User: The target is the iron transporter FeoA from Bacillota.

Target sequence: MTLSTLKKGESALILDFKDLSDSFSRRLYDVGISIGSEVTMLNILNFGQLFYISIDDVDFCIRKQDAKRITVEKI

Starting nanobody, numbered sequentially along the chain: QVQLVESGGGSVQAGGSLRLSCAASGSFSRILTMGWYRQAPGKQRELVAAINDLGQIKYADFVKGRFTISRDNAKNTVYLQMNSLKPEDTAVYYCKADVLNSDDEYSYNTYWGQGTQVTVSS

The predicted pose of the binder on its target:
């Protein structure tokens, strides 16, 4: 499944990244996010176009198109 | 900081109309969602209508086509046109905005207005 299908309040492990933009890849690097990180969906904003997530106790927004490029396994 | 200022509330007779406005000001990167919530005495605050920066709209079921939300991006203002008002619509109406705080897309904040009273008499 992708991160974009995770529901509010659910957690998952990051398994893989596909076709990430350079700017998004830099954001992940800057916050220390990698394969094996645990992600939690905190809120779904902007009618599903923006996700507010927590990864390793770091909260940030991610666009729907970027969340579709992150493979996860629901915990 | 972002400030939301509501206007347009007041008293009308049943069947009447009111137009609410909410202007956002301050320092922000982008306003994502703006919307209206209401709270009657003894009740929880509930969604009335919301509109995002892409023009997508959501209405509460009780609106039933009586209210119309719109947004003027140039003025950072959201409007609620309320028609066919009923005594049940009597409440304090609050403006809400979800805002990205800077050029980075790391964080957002939610801001509320102070509220404007709407009173509908039978």
């Amino acid at each position: 499944m992708t991160l974009s299908t995770l529901k509010k309040g659910e957690s998952a492990l990051i398994l893989d990244f596909k076709d990430l933009s350079d700017s998004f890849s830099r954001r992940l690097y800057d916050v220390g996010i990698s394969i094996g990180s645990e992600v939690t969906m905190l809120n779904i904003l902007n009618f599903g176009q923006l996700f507010y997530i927590s990864i390793d106790d770091v909260d940030f927004c991610i666009r729907k198109q970027d969340a579709k490029r992150i493979t996860v396994e629901k915990i | 900081q972002v400030q939301l200022v509501e206007s347009g509330g007041g008293s009308v007779q049943a069947g009447g109309s009111l137009r609410l406005s909410c202007a956002a000001s301050g320092s922000f990167s982008r306003i994502l969602t703006m919307g209206w919530y209401r709270q009657a005495p003894g009740k929880q605050r509930e969604l009335v209508a919301a509109i995002n920066d892409l023009g997508q709209i959501k209405y509460a079921d009780f609106v039933k086509g009586r209210f119309t939300i719109s947004r003027d991006n140039a003025k950072n203002t959201v409007y609620l046109q309320m028609n066919s008002l009923k005594p049940e619509d009597t409440a304090v109406y609050y403006c809400k905005a979800d805002v990205l705080n800077s050029d980075d897309e790391y964080s957002y904040n939610t801001y509320w207005g102070q509220g404007t009273q709407v009173t509908v008499s039978s």

Reply: All structures and binding effects here are computed predictions, not laboratory measurements.

User: The first candidate is A50F/Y108F, in the binder's CDR2 and CDR3. The starting template has no reliable pose, so the old contacts are unknown. Would the pair strengthen its grip on the target?

Reply: No, the predicted grip weakens, and the template stays. This candidate has no reliable pose either, so contacts cannot explain the result.

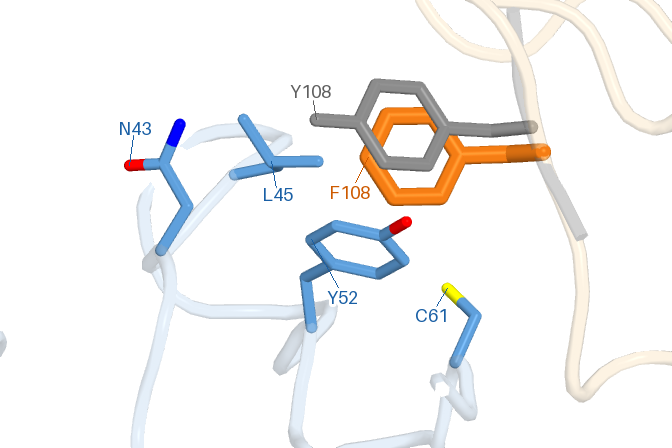
Y108F near target N43, L45, Y52 and C61, with the old side chain gray, the new one orange and target residues blue. Throughout, dashed lines are the polar contacts of just the one model drawn; the description keeps to bonds found in a majority of the models.

User: Does L54Y/D98L, in the same two loops, do anything to binding at all?

Reply: Yes, it strengthens predicted binding and becomes the template. A pose emerges, with binder Y54 against target Q49 and binder L98 against target N46. Removing a charge that is costly to bury may help, though this pair alone cannot show which replacement matters.

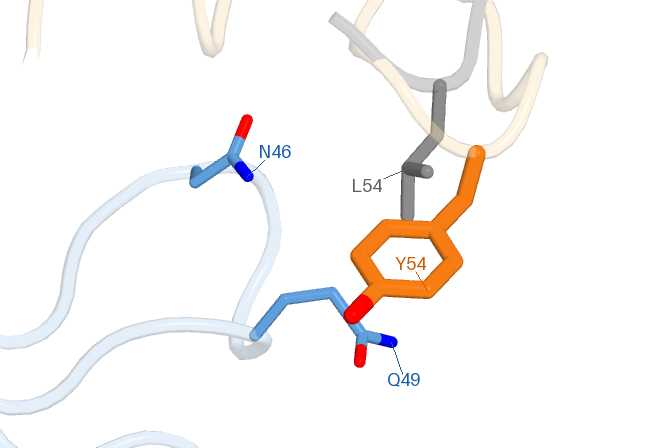
L54Y beside target N46 and Q49.

User: Binder N52 hydrogen-bonds to the backbone of target N46 and rests against N46 and F47. Is N52H/Y54H/L98I, which also alters both new residues, better, worse or the same as the template?

Reply: Far worse in the prediction, with no dependable pose. Histidine may be too bulky for the asparagine's backbone bond, but either other replacement could contribute.

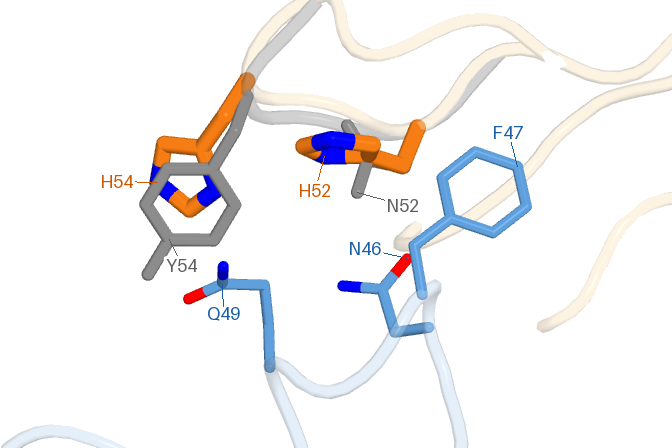
N52H and Y54H laid onto the earlier pose, near target N46, F47 and Q49.

User: Binder A50 grazes target F47, and binder D53 hydrogen-bonds to target N46. Binder Y106 lies against target R27 and F60, hydrogen-bonds to R27 and pairs backbones with C61. Would A50S/D53F/Y106E tighten the grip?

Reply: No, the modelled grip weakens and the pose becomes uncertain. Phenylalanine cannot make the aspartate's hydrogen bond, and glutamate lacks the tyrosine's ring, so either loss may matter.

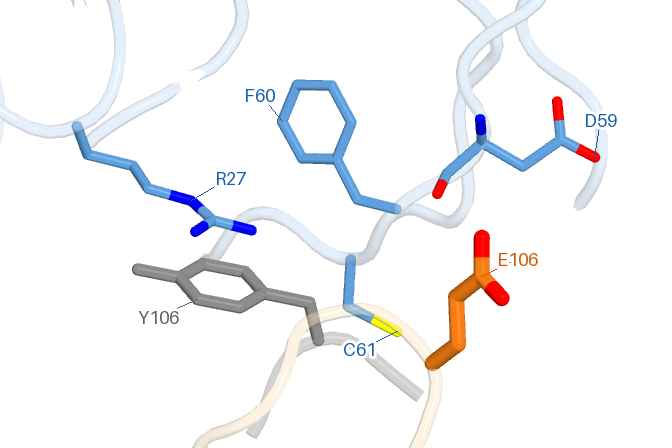
Y106E laid onto the earlier pose, near target R27, D59, F60 and C61.

User: Binder L32 touches target N46, binder Y54 meets target Q49, and binder Y108 sits against target L45 and Y52. Does L32V/Y54R/Y108F affect binding?

Reply: Yes, it greatly weakens predicted binding, leaving no trustworthy pose. Y108F now appears in two losing candidates, but never alone, so the value of its hydroxyl is unresolved.

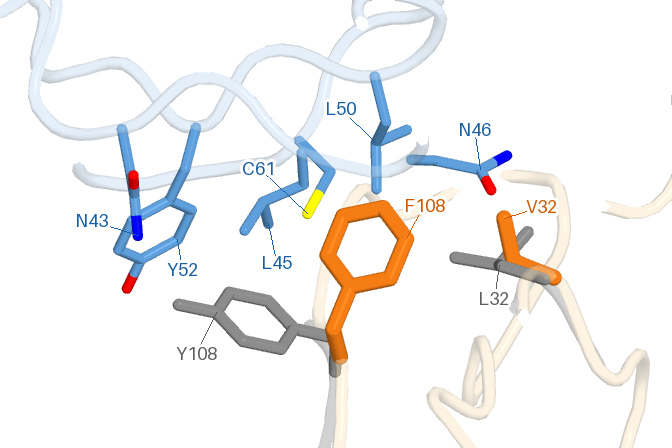
Y108F and L32V laid onto the earlier pose, near target L45, N46, L50 and Y52.

User: Binder Q56, in CDR2, leans on target F47. Is Q56E better, worse or the same?

Reply: About the same by prediction, so it is not kept. E56 still leans on target F47, and binder A50 now packs there too, while binder Y106 loses target F60. Glutamate's similar shape probably preserves the packing.

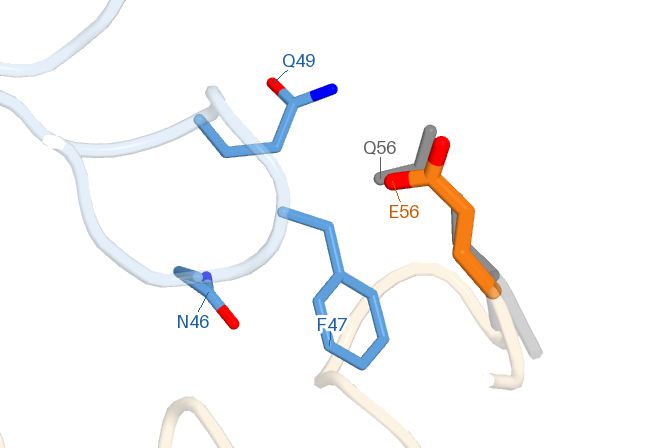
Q56E beside target N46, F47 and Q49.

User: Binder S107 only brushes target C61. Would D53S/Y106T/S107R, which also replaces the hydrogen-bond partners of target N46 and R27, strengthen the grip?

Reply: No, the computed grip is far weaker, with no settled pose. Serine and threonine may be too short to reach those partners, and the added arginine could be repelled by target R27.

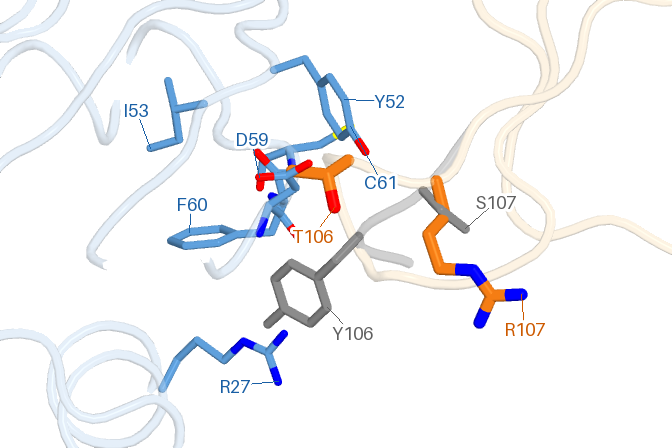
Y106T and S107R laid onto the earlier pose, near target R27, Y52, D59, F60 and C61.

User: Binder I51, in CDR2, hardly reaches target F47, much like binder S107 with target C61. Does I51F/S107F do anything to binding?

Reply: Yes, it is predicted to weaken it, and the pose is no longer clear. Such light contacts explain little, though there may be no room for large rings.

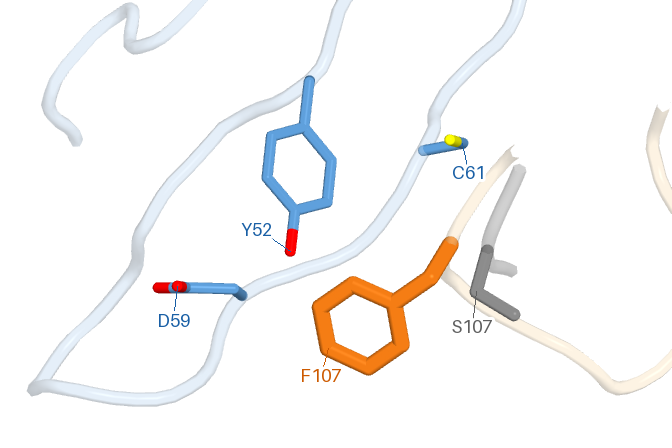
S107F laid onto the earlier pose, near target Y52, D59 and C61.

User: Binder K58 rests on target F47, binder L98 on target N46, and binder Y106 bonds to target R27. Is K58Y/L98K/Y106F better, worse or the same?

Reply: Far worse as modelled, with no reliable placement. Lysine may bury a charge at 98, and phenylalanine lacks the hydroxyl at 106, but the three effects cannot be separated.

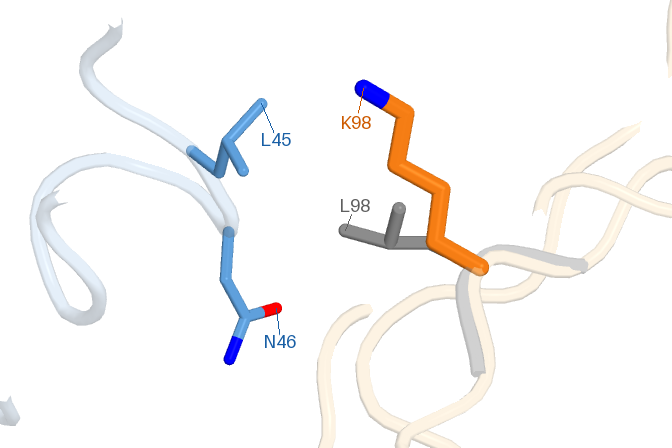
L98K laid onto the earlier pose, near target L45 and N46.

User: Back at binder Q56, against target F47, would Q56K strengthen the grip?

Reply: No, the predicted grip weakens and the pose becomes doubtful. Since glutamate is tolerated here, lysine's positive charge or longer reach is the likely problem.

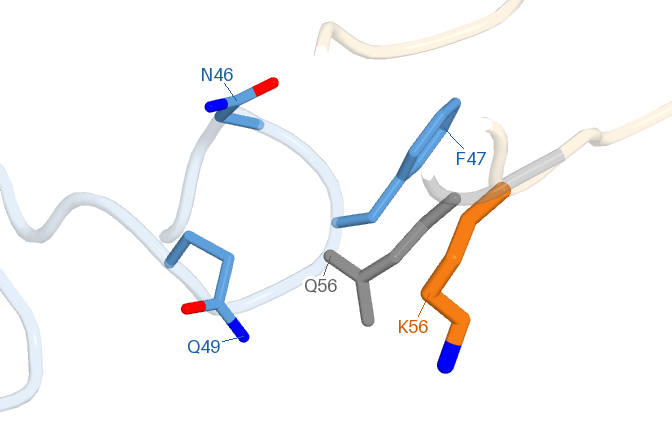
Q56K beside target N46, F47 and Q49.

User: Binder I57, in CDR2, has no lasting target contact. Does I57R do anything at all?

Reply: Not really, it is predicted to be neutral, and the template stays. R57 just skims target F47, probably too lightly to matter.

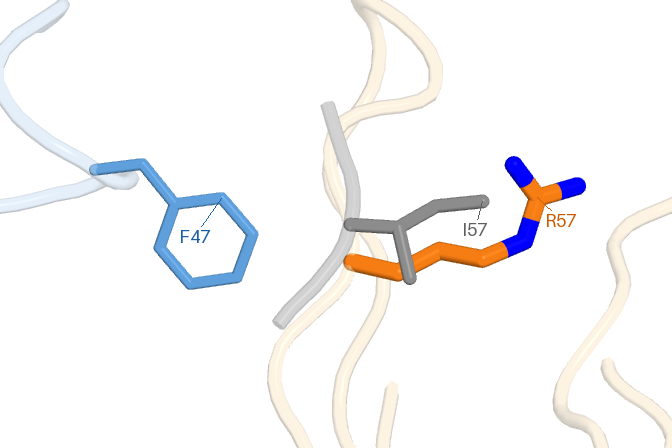
I57R near target F47.

User: Binder R30, in CDR1, also lacks a steady contact. Is R30E better, worse or the same?

Reply: Better in the prediction, so R30E joins L54Y/D98L in the template. E30 forms a salt bridge with target R63. Reversing the charge plausibly turns repulsion between two arginines into attraction.

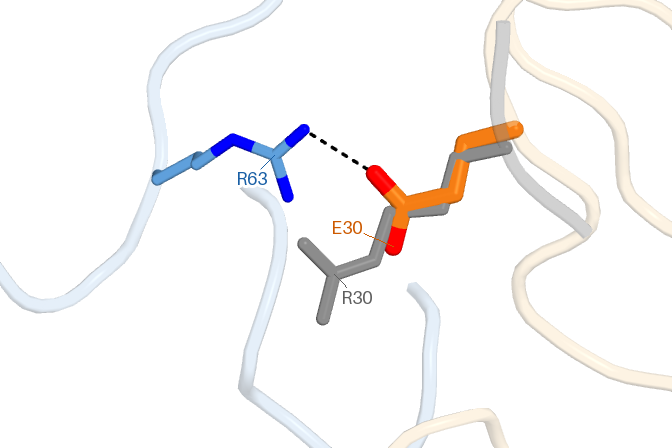
R30E beside target R63.

User: Binder Y54 lies against target Q49, while binder L100, in CDR3, grazes target C61 and R63. Would Y54I/L100V strengthen the grip?

Reply: No, the computed grip weakens. I54 still meets target Q49, and V100 grazes only target R63. Binder D104 gains a salt bridge with target R27, but binder L98 loses target N46. Both new side chains branch close to the backbone, which might shift the loops.

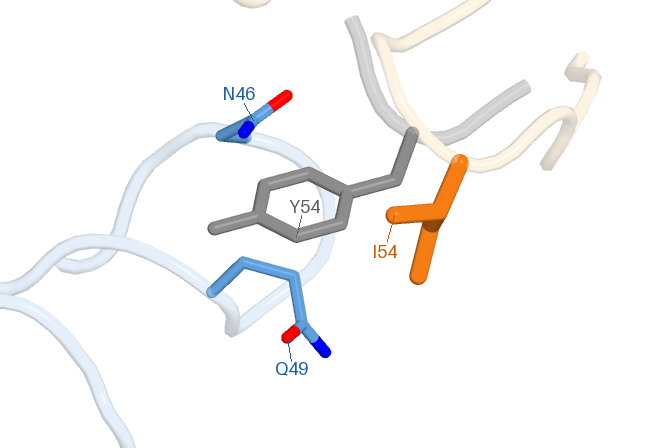
Y54I beside target N46 and Q49.

User: Does Y54L alone, restoring the original residue opposite target Q49, change binding?

Reply: Not really, predicted binding is about level, and the template keeps Y54. Leucine also packs against target Q49, so the ring seems dispensable. That suggests D98L drives the earlier gain from L54Y/D98L.

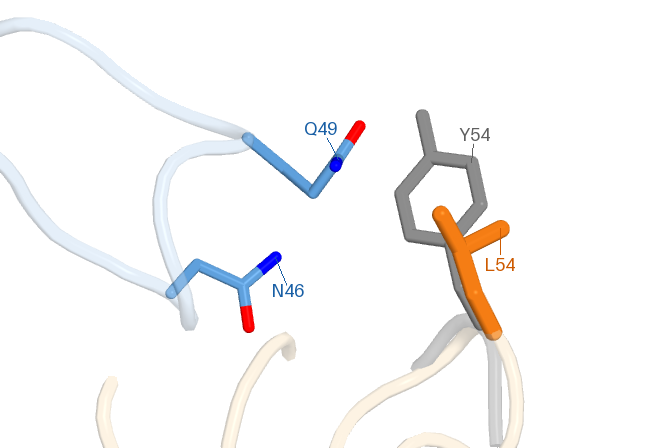
Y54L beside target N46 and Q49.

User: Binder N52 bonds to the backbone of target N46, and both it and binder Q56 touch target F47. Is N52F/Q56I better, worse or the same?

Reply: Far worse by prediction, without a credible pose. Phenylalanine cannot supply that hydrogen bond and may crowd the site. Both candidates replacing N52 fare very badly, although neither isolates it.

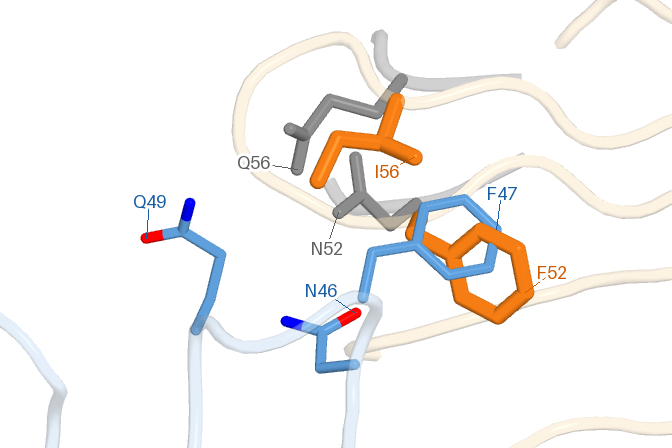
N52F and Q56I laid onto the earlier pose, near target N46, F47 and Q49.

User: Binder T33, in CDR1, hydrogen-bonds to target N46 and touches target F47, while binder S29 and S102 have no steady contacts. Would S29F/T33Q/S102A strengthen the grip?

Reply: Yes, predicted binding strengthens greatly, making this the template. Q33 keeps the threonine's contacts, F29 brushes target R63, and A102 has no lasting contact. Binder L32 moves from target N46 to L50, binder L100 also settles on L50, and binder D53 gains a salt bridge with target R63. The loops may seat more snugly, but no single replacement can take the credit.

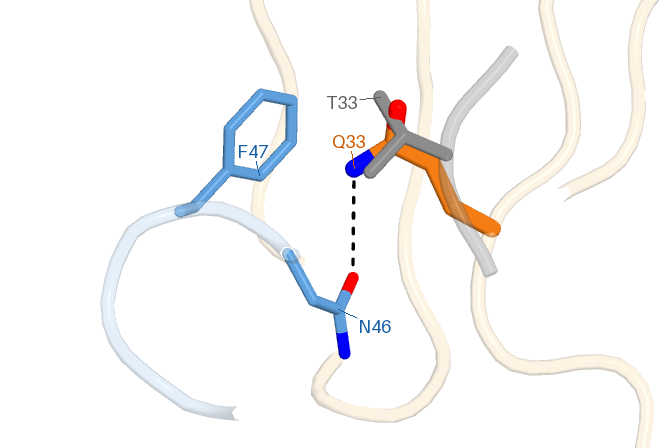
T33Q beside target N46 and F47.

User: Which design is best overall?

Reply: The one carrying S29F/R30E/T33Q/L54Y/D98L/S102A. It is predicted to bind far better than the start, with moderate confidence in its interface.

Final sequence: QVQLVESGGGSVQAGGSLRLSCAASGSFFEILQMGWYRQAPGKQRELVAAINDYGQIKYADFVKGRFTISRDNAKNTVYLQMNSLKPEDTAVYYCKALVLNADDEYSYNTYWGQGTQVTVSS

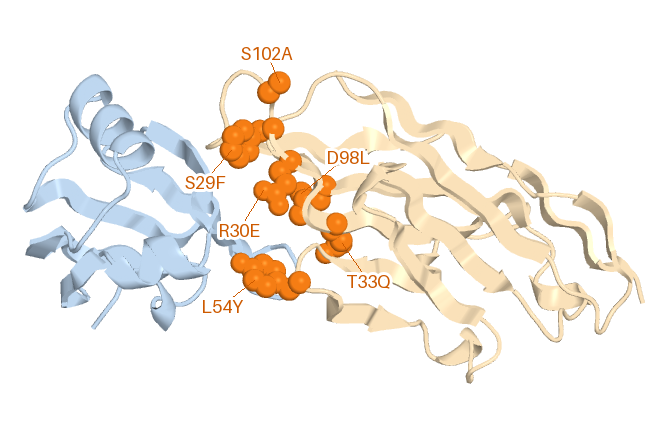
The final complex, with the target pale blue, the binder pale orange and side chains that differ from the start as orange spheres.

User: What does this target want from a binder?

Reply: The predictions favor hydrogen bonds around the target's N46 and F47 loop. Binder Q33, N52 and D53 bond to N46, while binder Q33, N52, Q56 and K58 pack against F47. Uncharged leucine appears to suit binder position 98, and position 54 accepts tyrosine or leucine.

They also favor acidic partners for the target's arginines: binder E30 and D53 for R63, and binder D104 for R27. R30E is the clearest evidence, since it helps on its own.

Nonpolar and aromatic packing completes the modelled interface. Binder L32 and L100 cover target L50, and binder Y108 covers target L45, Y52 and C61. Binder Y106 lies against target F24, R27 and I62, hydrogen-bonds to the helix at S23 and F24, and pairs backbones with the strand at C61.

The predictions disfavor lysine at binder 56 and arginine at 30. With less certainty, because those replacements come in groups, they also argue against rings at 52, charge at 98, and replacing D53, Y106 or Y108.